# Editing a minibinder against a clostridial ferredoxin

The surface this binder covers is a patch of loops and short helical segments on a 4Fe-4S ferredoxin from Clostridia. It mixes cysteines, glycines and asparagines with a few hydrophobic and charged side chains.

Target sequence: MSKNWYPVINYSKCNNCGKCVENCNFGVYDKDQYPKPEVINIEGCIEGCNGCANLCPNGAIKYRDTRESGYCGPGCSCKGGCC

Starting binder, 94 residues: SLLEERARERLEEIIERISRDIDENGYSFEEMMEFVRRVAREYASLSKDELRALIRVLKDFAMINAPKAKSEKERRMLAYLANIAFDLIGILNN

This is the structural model for those sequences.
Amino acid sequence: MSKNWYPVINYSKCNNCGKCVENCNFGVYDKDQYPKPEVINIEGCIEGCNGCANLCPNGAIKYRDTRESGYCGPGCSCKGGCC
Amino acid sequence: SLLEERARERLEEIIERISRDIDENGYSFEEMMEFVRRVAREYASLSKDELRALIRVLKDFAMINAPKAKSEKERRMLAYLANIAFDLIGILNN
Repeated sequence: MSKNWYPVINYSKCNNCGKCVENCNFGVYDKDQYPKPEVINIEGCIEGCNGCANLCPNGAIKYRDTRESGYCGPGCSCKGGCC
Repeated sequence: SLLEERARERLEEIIERISRDIDENGYSFEEMMEFVRRVAREYASLSKDELRALIRVLKDFAMINAPKAKSEKERRMLAYLANIAFDLIGILNN
């Protein structure tokens, strides 16, 4: 079954604080790359979870929803609250 | 432990509230996040140990049940729980 929701990192905004990697226990990020948020397992991301974006102090994290166009994150309002 | 037992009781209460919110308000991302912030704020006065226990049981439930979820409501429930856990992490680390 394909995973339709996962975080996408804008590394130009990321300051490598590691908050997303430290606090995601769903296996999304490569903990060996801490503090860098390298996504290695999109299937771990809970569909609709926005938690790592909400923790990011620089707004570096948005979400891909492959069932819809664009990206989703806090404050997004496209297609029922998704961007 | 008493911390773990109380955290599981809180988890059950939260699940029931989420079920009602979904039934009443549907699958809106904006409604979910409004609900999530409201619930997290209600638990903001817990001690740090109580918050850690609640965060753990929320995450564990979501992680264990994500591969088993078969309906849209079940998947949305897990999204609520994961988002609540992260809001509580924000409160814990203020």

At the start, the binder's third helix sets Lys59, Ala62 and Met63 against target Phe26. Its fourth helix lays Ala79, Ala82, Asn83, Phe86 and Ile89 across the patch, from target Gly48 to Asn23 and Leu55. Structures and outcomes alike are computational predictions, with no assay behind them. Each candidate is made from the current lead, the best design so far, and compared with it.

## Candidate 1: K59M

Problem. If K59M is made, would you expect a stronger or weaker binder?

Solution. Stronger, by prediction. Binder Lys59, on helix 3, hydrogen-bonds to target Asn25 and the backbone of Asn23, and lies against Asn25 and Phe26. Methionine keeps only the Phe26 contact. A nonpolar chain beside that ring may be worth more than the hydrogen bonds, since partly burying a charge is costly. K59M is carried forward.

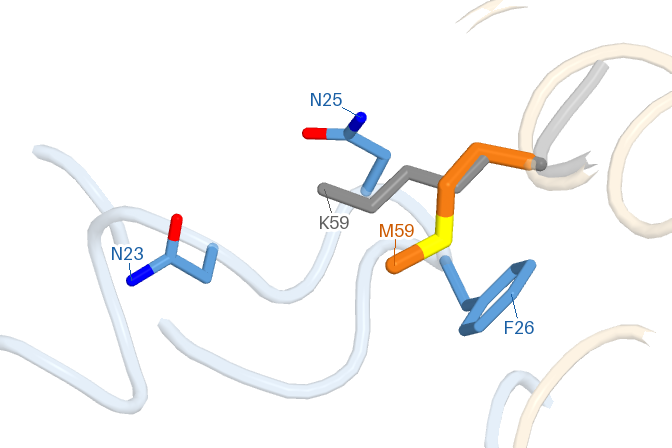
K59M beside target Asn23, Asn25 and Phe26, with the old side chain gray, the new one orange and target residues blue. These views use one predicted model apiece and draw its polar contacts as dashes; some don't hold up in repeat predictions, and the text doesn't count them.

## Candidate 2: F86M

Problem. What is your best estimate: does F86M strengthen, weaken or preserve binding?

Solution. It weakens binding, by this computed estimate. Binder Phe86, on helix 4, covers target Asn23, Cys24, Cys49, Gly51 and Leu55. Methionine reaches target Phe26 but gives up Cys49 and Leu55. The binder also shifts, and among other changes its Ala62 leaves target Phe26 and its Ile89 leaves target Leu55. A flexible chain probably seats the helix less well than a broad ring. Phe86 stays.

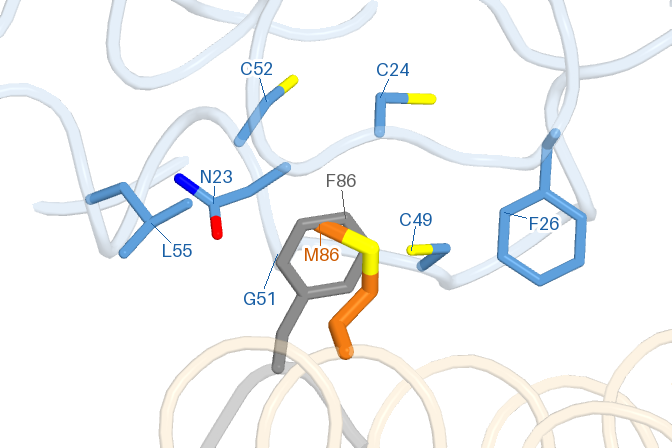
F86M among target Asn23, Cys24, Phe26, Cys49, Gly51 and Leu55.

## Candidate 3: A79K and F86Y

Problem. Binding-wise, would I welcome or regret ordering A79K with F86Y?

Solution. You would probably regret it, as predicted binding is far worse. In the current lead, binder Ala79 rests on target Gly48, and binder Phe86 covers the area around target Cys49 and Gly51. The candidate cannot be placed reliably, so its contacts are unknown. Lysine's length or tyrosine's hydroxyl could crowd helix 4, but their effects cannot be separated. Neither edit is kept.

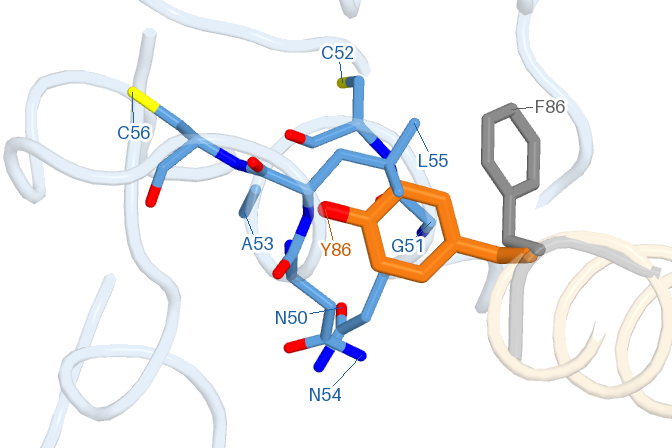
F86Y laid onto the earlier design's pose, with target residues Asn50 through Cys56.

## Candidate 4: A79H

Problem. Does A79H strengthen binding to the target?

Solution. No, modelled binding gets far weaker, and no dependable bound arrangement emerges. Target Gly48 has no side chain, so binder Ala79 can bring helix 4 close to the loop backbone. A histidine ring probably needs more room than this approach allows. The current lead keeps alanine.

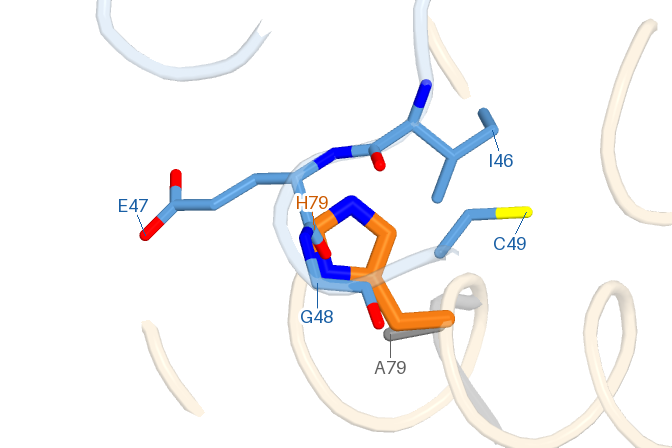
A79H laid onto the earlier design's pose, beside target Ile46, Glu47, Gly48 and Cys49.

## Candidate 5: M63R and N94Q

Problem. How does binding shift, if at all, with M63R and N94Q?

Solution. It shifts upward in the prediction. Binder position 63, on helix 3, lies against target Phe26 as either methionine or arginine. Position 94, at the binder's end, makes no consistent contact before or after. Arginine can pair its positive charge with an aromatic ring, but the unchanged contacts do not explain the gain, and neither edit is isolated. Both join the current lead.

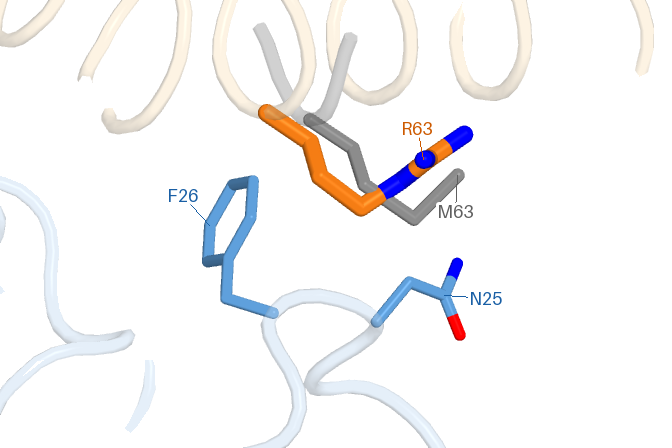
M63R beside target Asn25 and Phe26.

## Candidate 6: F29D and D87E

Problem. Predict the consequence of F29D with D87E for target engagement.

Solution. Stronger engagement is expected. Binder Phe29, on helix 2, touches target Asn50 and Pro74, whereas aspartate forms a salt bridge with target Arg67. On binder helix 4, Glu87 grazes target Asn54, where Asp87 has no regular partner. Binder Arg76 also comes near target Arg67, a potentially repulsive pairing. The salt bridge is a plausible source of the gain, though the edits arrive together. Both are carried forward.

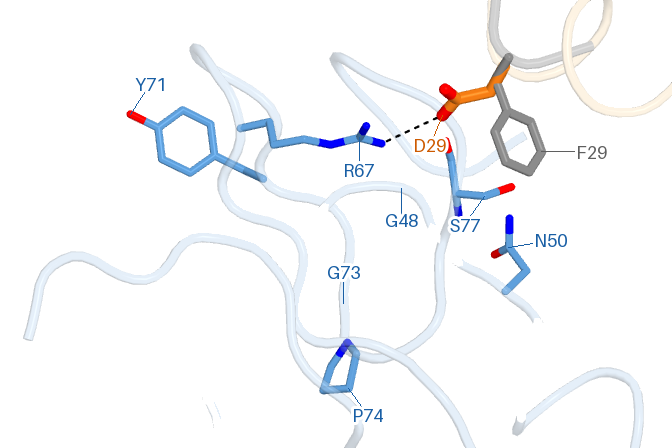
F29D with nearby target residues including Gly48, Asn50, Arg67 and Pro74.

## Candidate 7: D29T and R63A

Problem. With D29T and R63A, would you call the result a stronger or weaker binder?

Solution. Weaker, as computed. Binder Thr29 loses the salt bridge to target Arg67 and finds no lasting replacement. Binder Ala63 still touches target Phe26, though it has less surface to offer than arginine. Either change could be responsible, and the departure of binder Arg76 from target Arg67 does not make up the difference. The current lead stands.

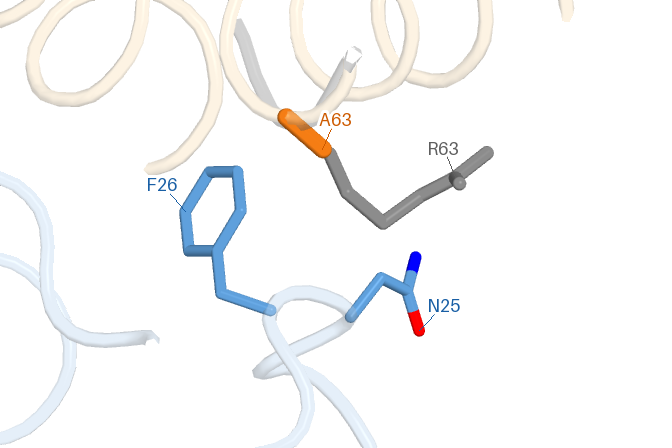
R63A beside target Asn25 and Phe26.

## Candidate 8: I89L and N93Q

Problem. Would you estimate that I89L with N93Q strengthens, weakens or preserves binding?

Solution. The pair weakens predicted binding. On helix 4, binder Ile89 touches target Asn23 and Leu55, while leucine keeps only Asn23. Binder Gln93 gains a hydrogen bond to target Asn23, which Asn93 only brushes. One reading is that a hydrogen bond at the rim, competing with water, cannot repay a lost hydrophobic contact. Both edits are dropped.

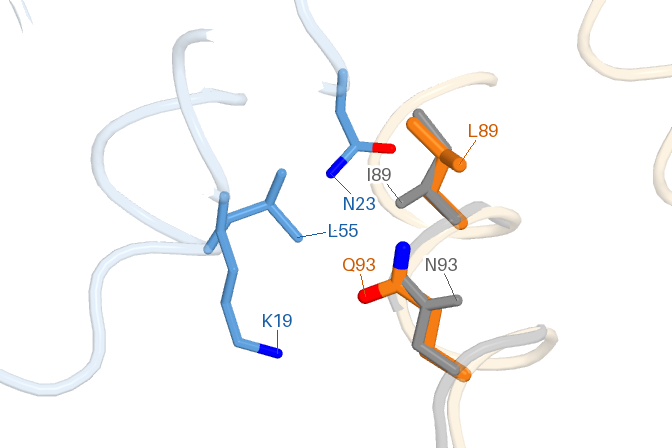
I89L and N93Q with target Lys19, Asn23 and Leu55.

## Candidate 9: A62K and I89W

Problem. Would I be glad or sorry, binding-wise, to have ordered A62K with I89W?

Solution. Probably sorry, because computed binding falls sharply. In the current lead, binder Ala62 meets target Phe26, and binder Ile89 meets target Asn23 and Leu55. The candidate yields no trustworthy complex to compare. Both edits add bulk to the binding face, and lysine adds charge, so either could disturb the fit. Neither is retained.

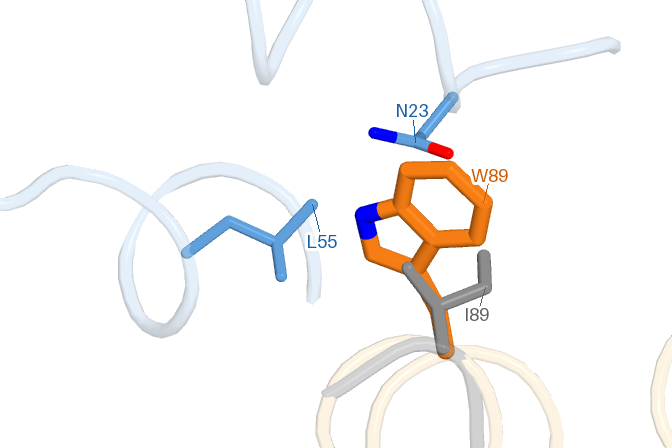
I89W laid onto the earlier design's pose, beside target Asn23 and Leu55.

## Candidate 10: A62V and N83L

Problem. Do A62V and N83L together strengthen binding?

Solution. No, predicted binding is far weaker, and the binder's placement becomes uncertain. Binder Asn83, on helix 4, hydrogen-bonds to the backbone of target Gly48 and Asn50 while resting on Cys49. Leucine's side chain cannot make such bonds. Valine enlarges binder position 62 beside target Phe26, and this candidate alone cannot apportion the loss. The current lead is unchanged.

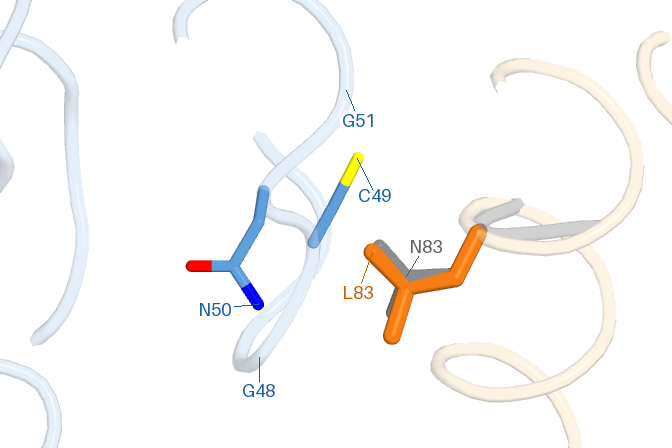
N83L laid onto the earlier design's pose, with target Gly48, Cys49, Asn50 and Gly51.

## Candidate 11: A62V

Problem. Can you tell how binding shifts, if at all, with A62V alone?

Solution. Modelled binding shifts upward. Binder Val62 keeps alanine's contact with target Phe26 and also reaches Ile46, probably filling spare room between these hydrophobic side chains. This points to N83L as the damaging edit in the previous pair, and suggests that the backbone hydrogen bonds of binder Asn83 matter. A62V enters the current lead.

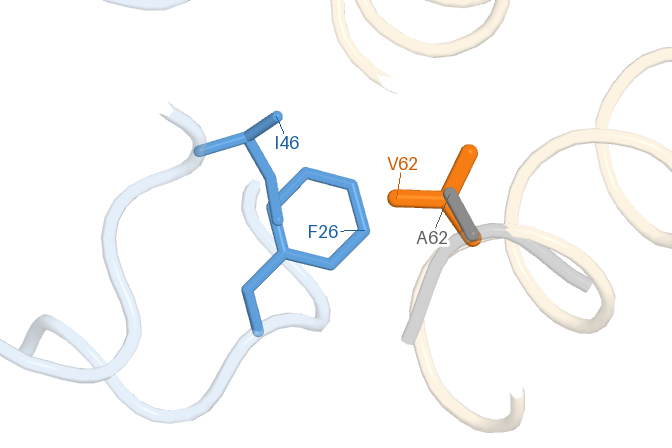
A62V with target Phe26 and Ile46.

## Candidate 12: I89Q

Problem. Predict what I89Q does to target engagement.

Solution. Much weaker engagement is expected. Binder Gln89 still touches target Asn23 and adds a hydrogen bond to Asn25, but loses isoleucine's contact with Leu55. Elsewhere, binder Met59 gains target Asn25, binder Asn83 bonds to the backbone of target Gly51, and binder Phe86 trades target Cys49 for Cys52. The salt bridge from binder Asp29 to target Arg67 disappears. The new contacts apparently cannot replace the lost packing and charge pairing. Ile89 stays.

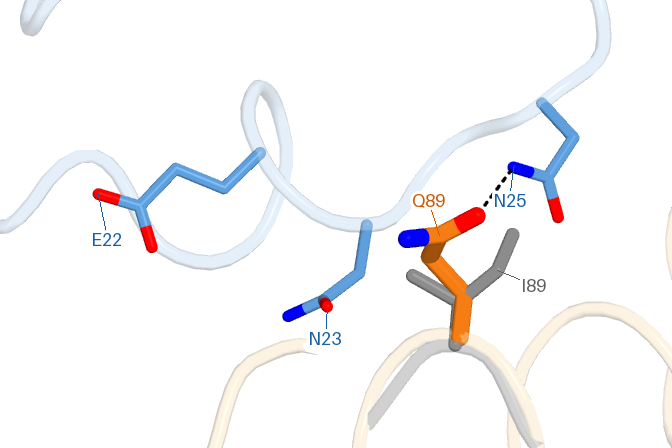
I89Q with the old binder laid onto the new pose, beside target Glu22, Asn23 and Asn25.

## Candidate 13: A82V

Problem. If A82V is made, is the result a stronger or weaker binder?

Solution. Weaker, according to the prediction. On helix 4, binder Ala82 already meets target Phe26, Ile46 and Cys49, and valine reaches nothing new. Binder Phe86 loses target Cys24, and binder Asp29 comes near the like charge of target Asp65. The extra bulk may push a snugly fitted helix out of position. The edit is set aside.

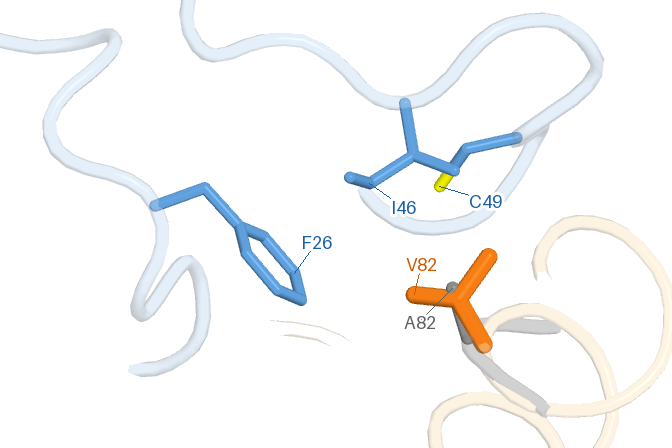
A82V against target Phe26, Ile46 and Cys49.

## Candidate 14: A82T

Problem. By your best estimate, does A82T strengthen, weaken or preserve binding?

Solution. It greatly weakens computed binding. Binder Thr82 touches target Phe26, Ile46 and Cys49 just as alanine does, so the contacts alone do not explain the drop. Threonine branches like valine but brings a hydroxyl into largely nonpolar surroundings, which may add a dehydration cost to crowding. Ala82 remains.

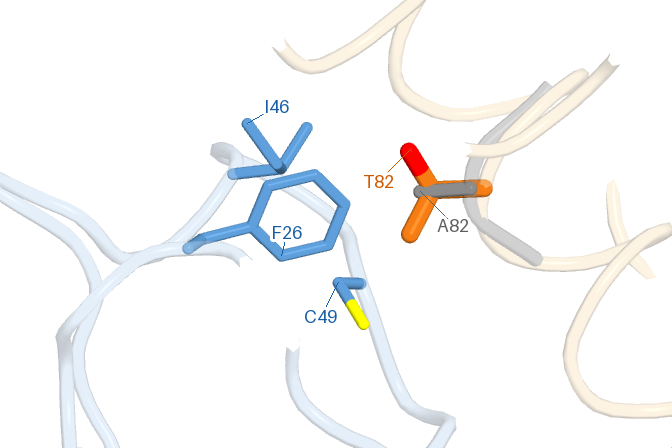
A82T against target Phe26, Ile46 and Cys49.

## Candidate 15: F86T

Problem. As far as binding goes, is F86T an order I would welcome or regret?

Solution. Probably one to regret, since expected binding is far worse. The ring of binder Phe86 spans the target from Asn23 and Cys24 to Cys49, Gly51 and Leu55. With threonine, no convincing placement is found. A small polar side chain presumably leaves much of that surface uncovered, consistent with the milder loss for the larger, nonpolar methionine. Phe86 is kept.

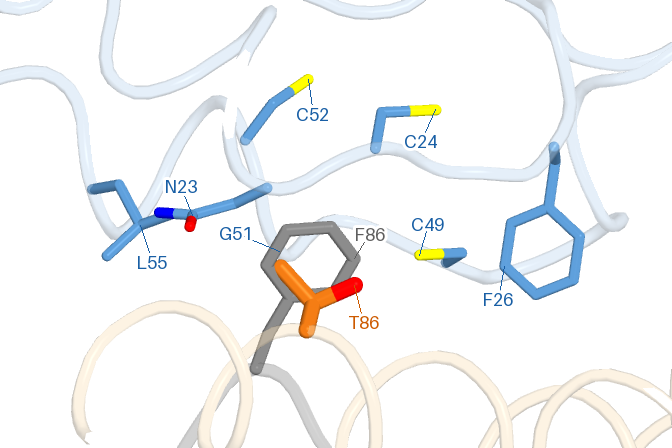
F86T among target Asn23, Cys24, Phe26, Cys49, Gly51 and Leu55.

## Candidate 16: D29Q

Problem. Does D29Q strengthen the binder's hold on the target?

Solution. No, predicted binding gets weaker. Binder Gln29 rests on target Gly48 and hydrogen-bonds to its backbone, but the salt bridge with target Arg67 is gone. The design falls behind even though binder Arg76 no longer sits near that arginine. This single edit supports the inference that negative charge is useful at binder position 29. Asp29 stays.

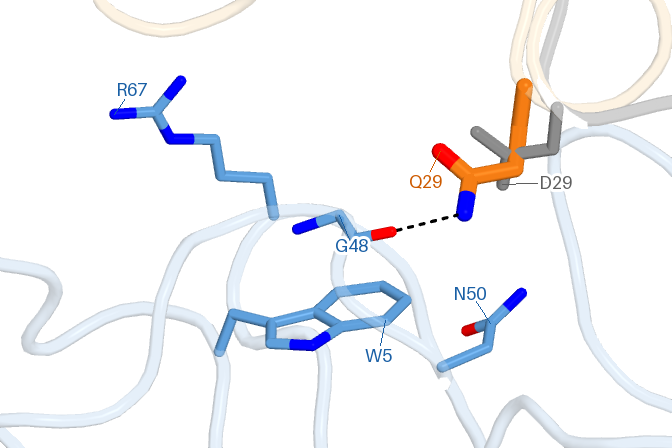
D29Q with target Trp5, Gly48, Asn50 and Arg67.

## The resulting design

The best design is candidate 11, which carries F29D, K59M, A62V, M63R, D87E and N94Q. Its predicted binding is far better than that of the start, and its interface is modelled with confidence.

Final sequence: SLLEERARERLEEIIERISRDIDENGYSDEEMMEFVRRVAREYASLSKDELRALIRVLMDFVRINAPKAKSEKERRMLAYLANIAFELIGILNQ

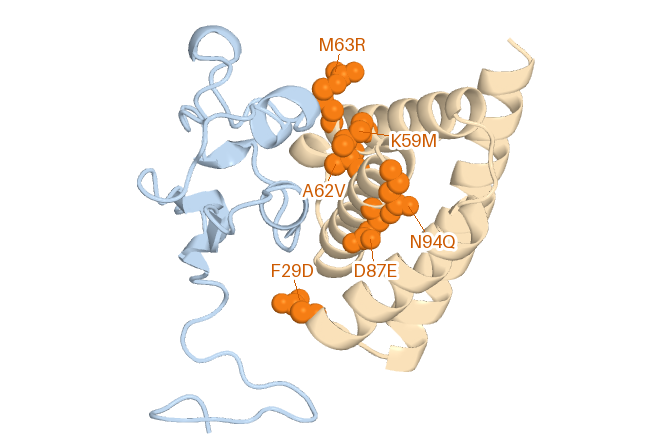
The whole final complex, with the target pale blue, the binder pale orange and side chains that differ from the start as orange spheres.

## What this target wants from a binder

Along binder helix 4, the predictions favor a close fit. Small alanines suit position 79, against target Gly48, and position 82, against target Phe26, Ile46 and Cys49. Binder Asn83 supplies hydrogen bonds to the target's backbone, Phe86 supplies a broad aromatic surface, and Ile89 maintains hydrophobic contact with target Leu55.

Around target Phe26, they favor methionine at binder position 59 and valine at 62, which also reaches target Ile46. Arginine fits at binder position 63, although its own contribution is never isolated, nor are those of binder Glu87 and Gln94. On helix 2, they favor aspartate at position 29, paired with target Arg67.

The predictions argue against enlarging binder positions 79 and 82, replacing the ring at 86, removing the polar amide at 83, neutralizing 29 or putting glutamine at 89. A new hydrogen bond appears to be a poor trade on this surface when it costs hydrophobic packing or the salt bridge.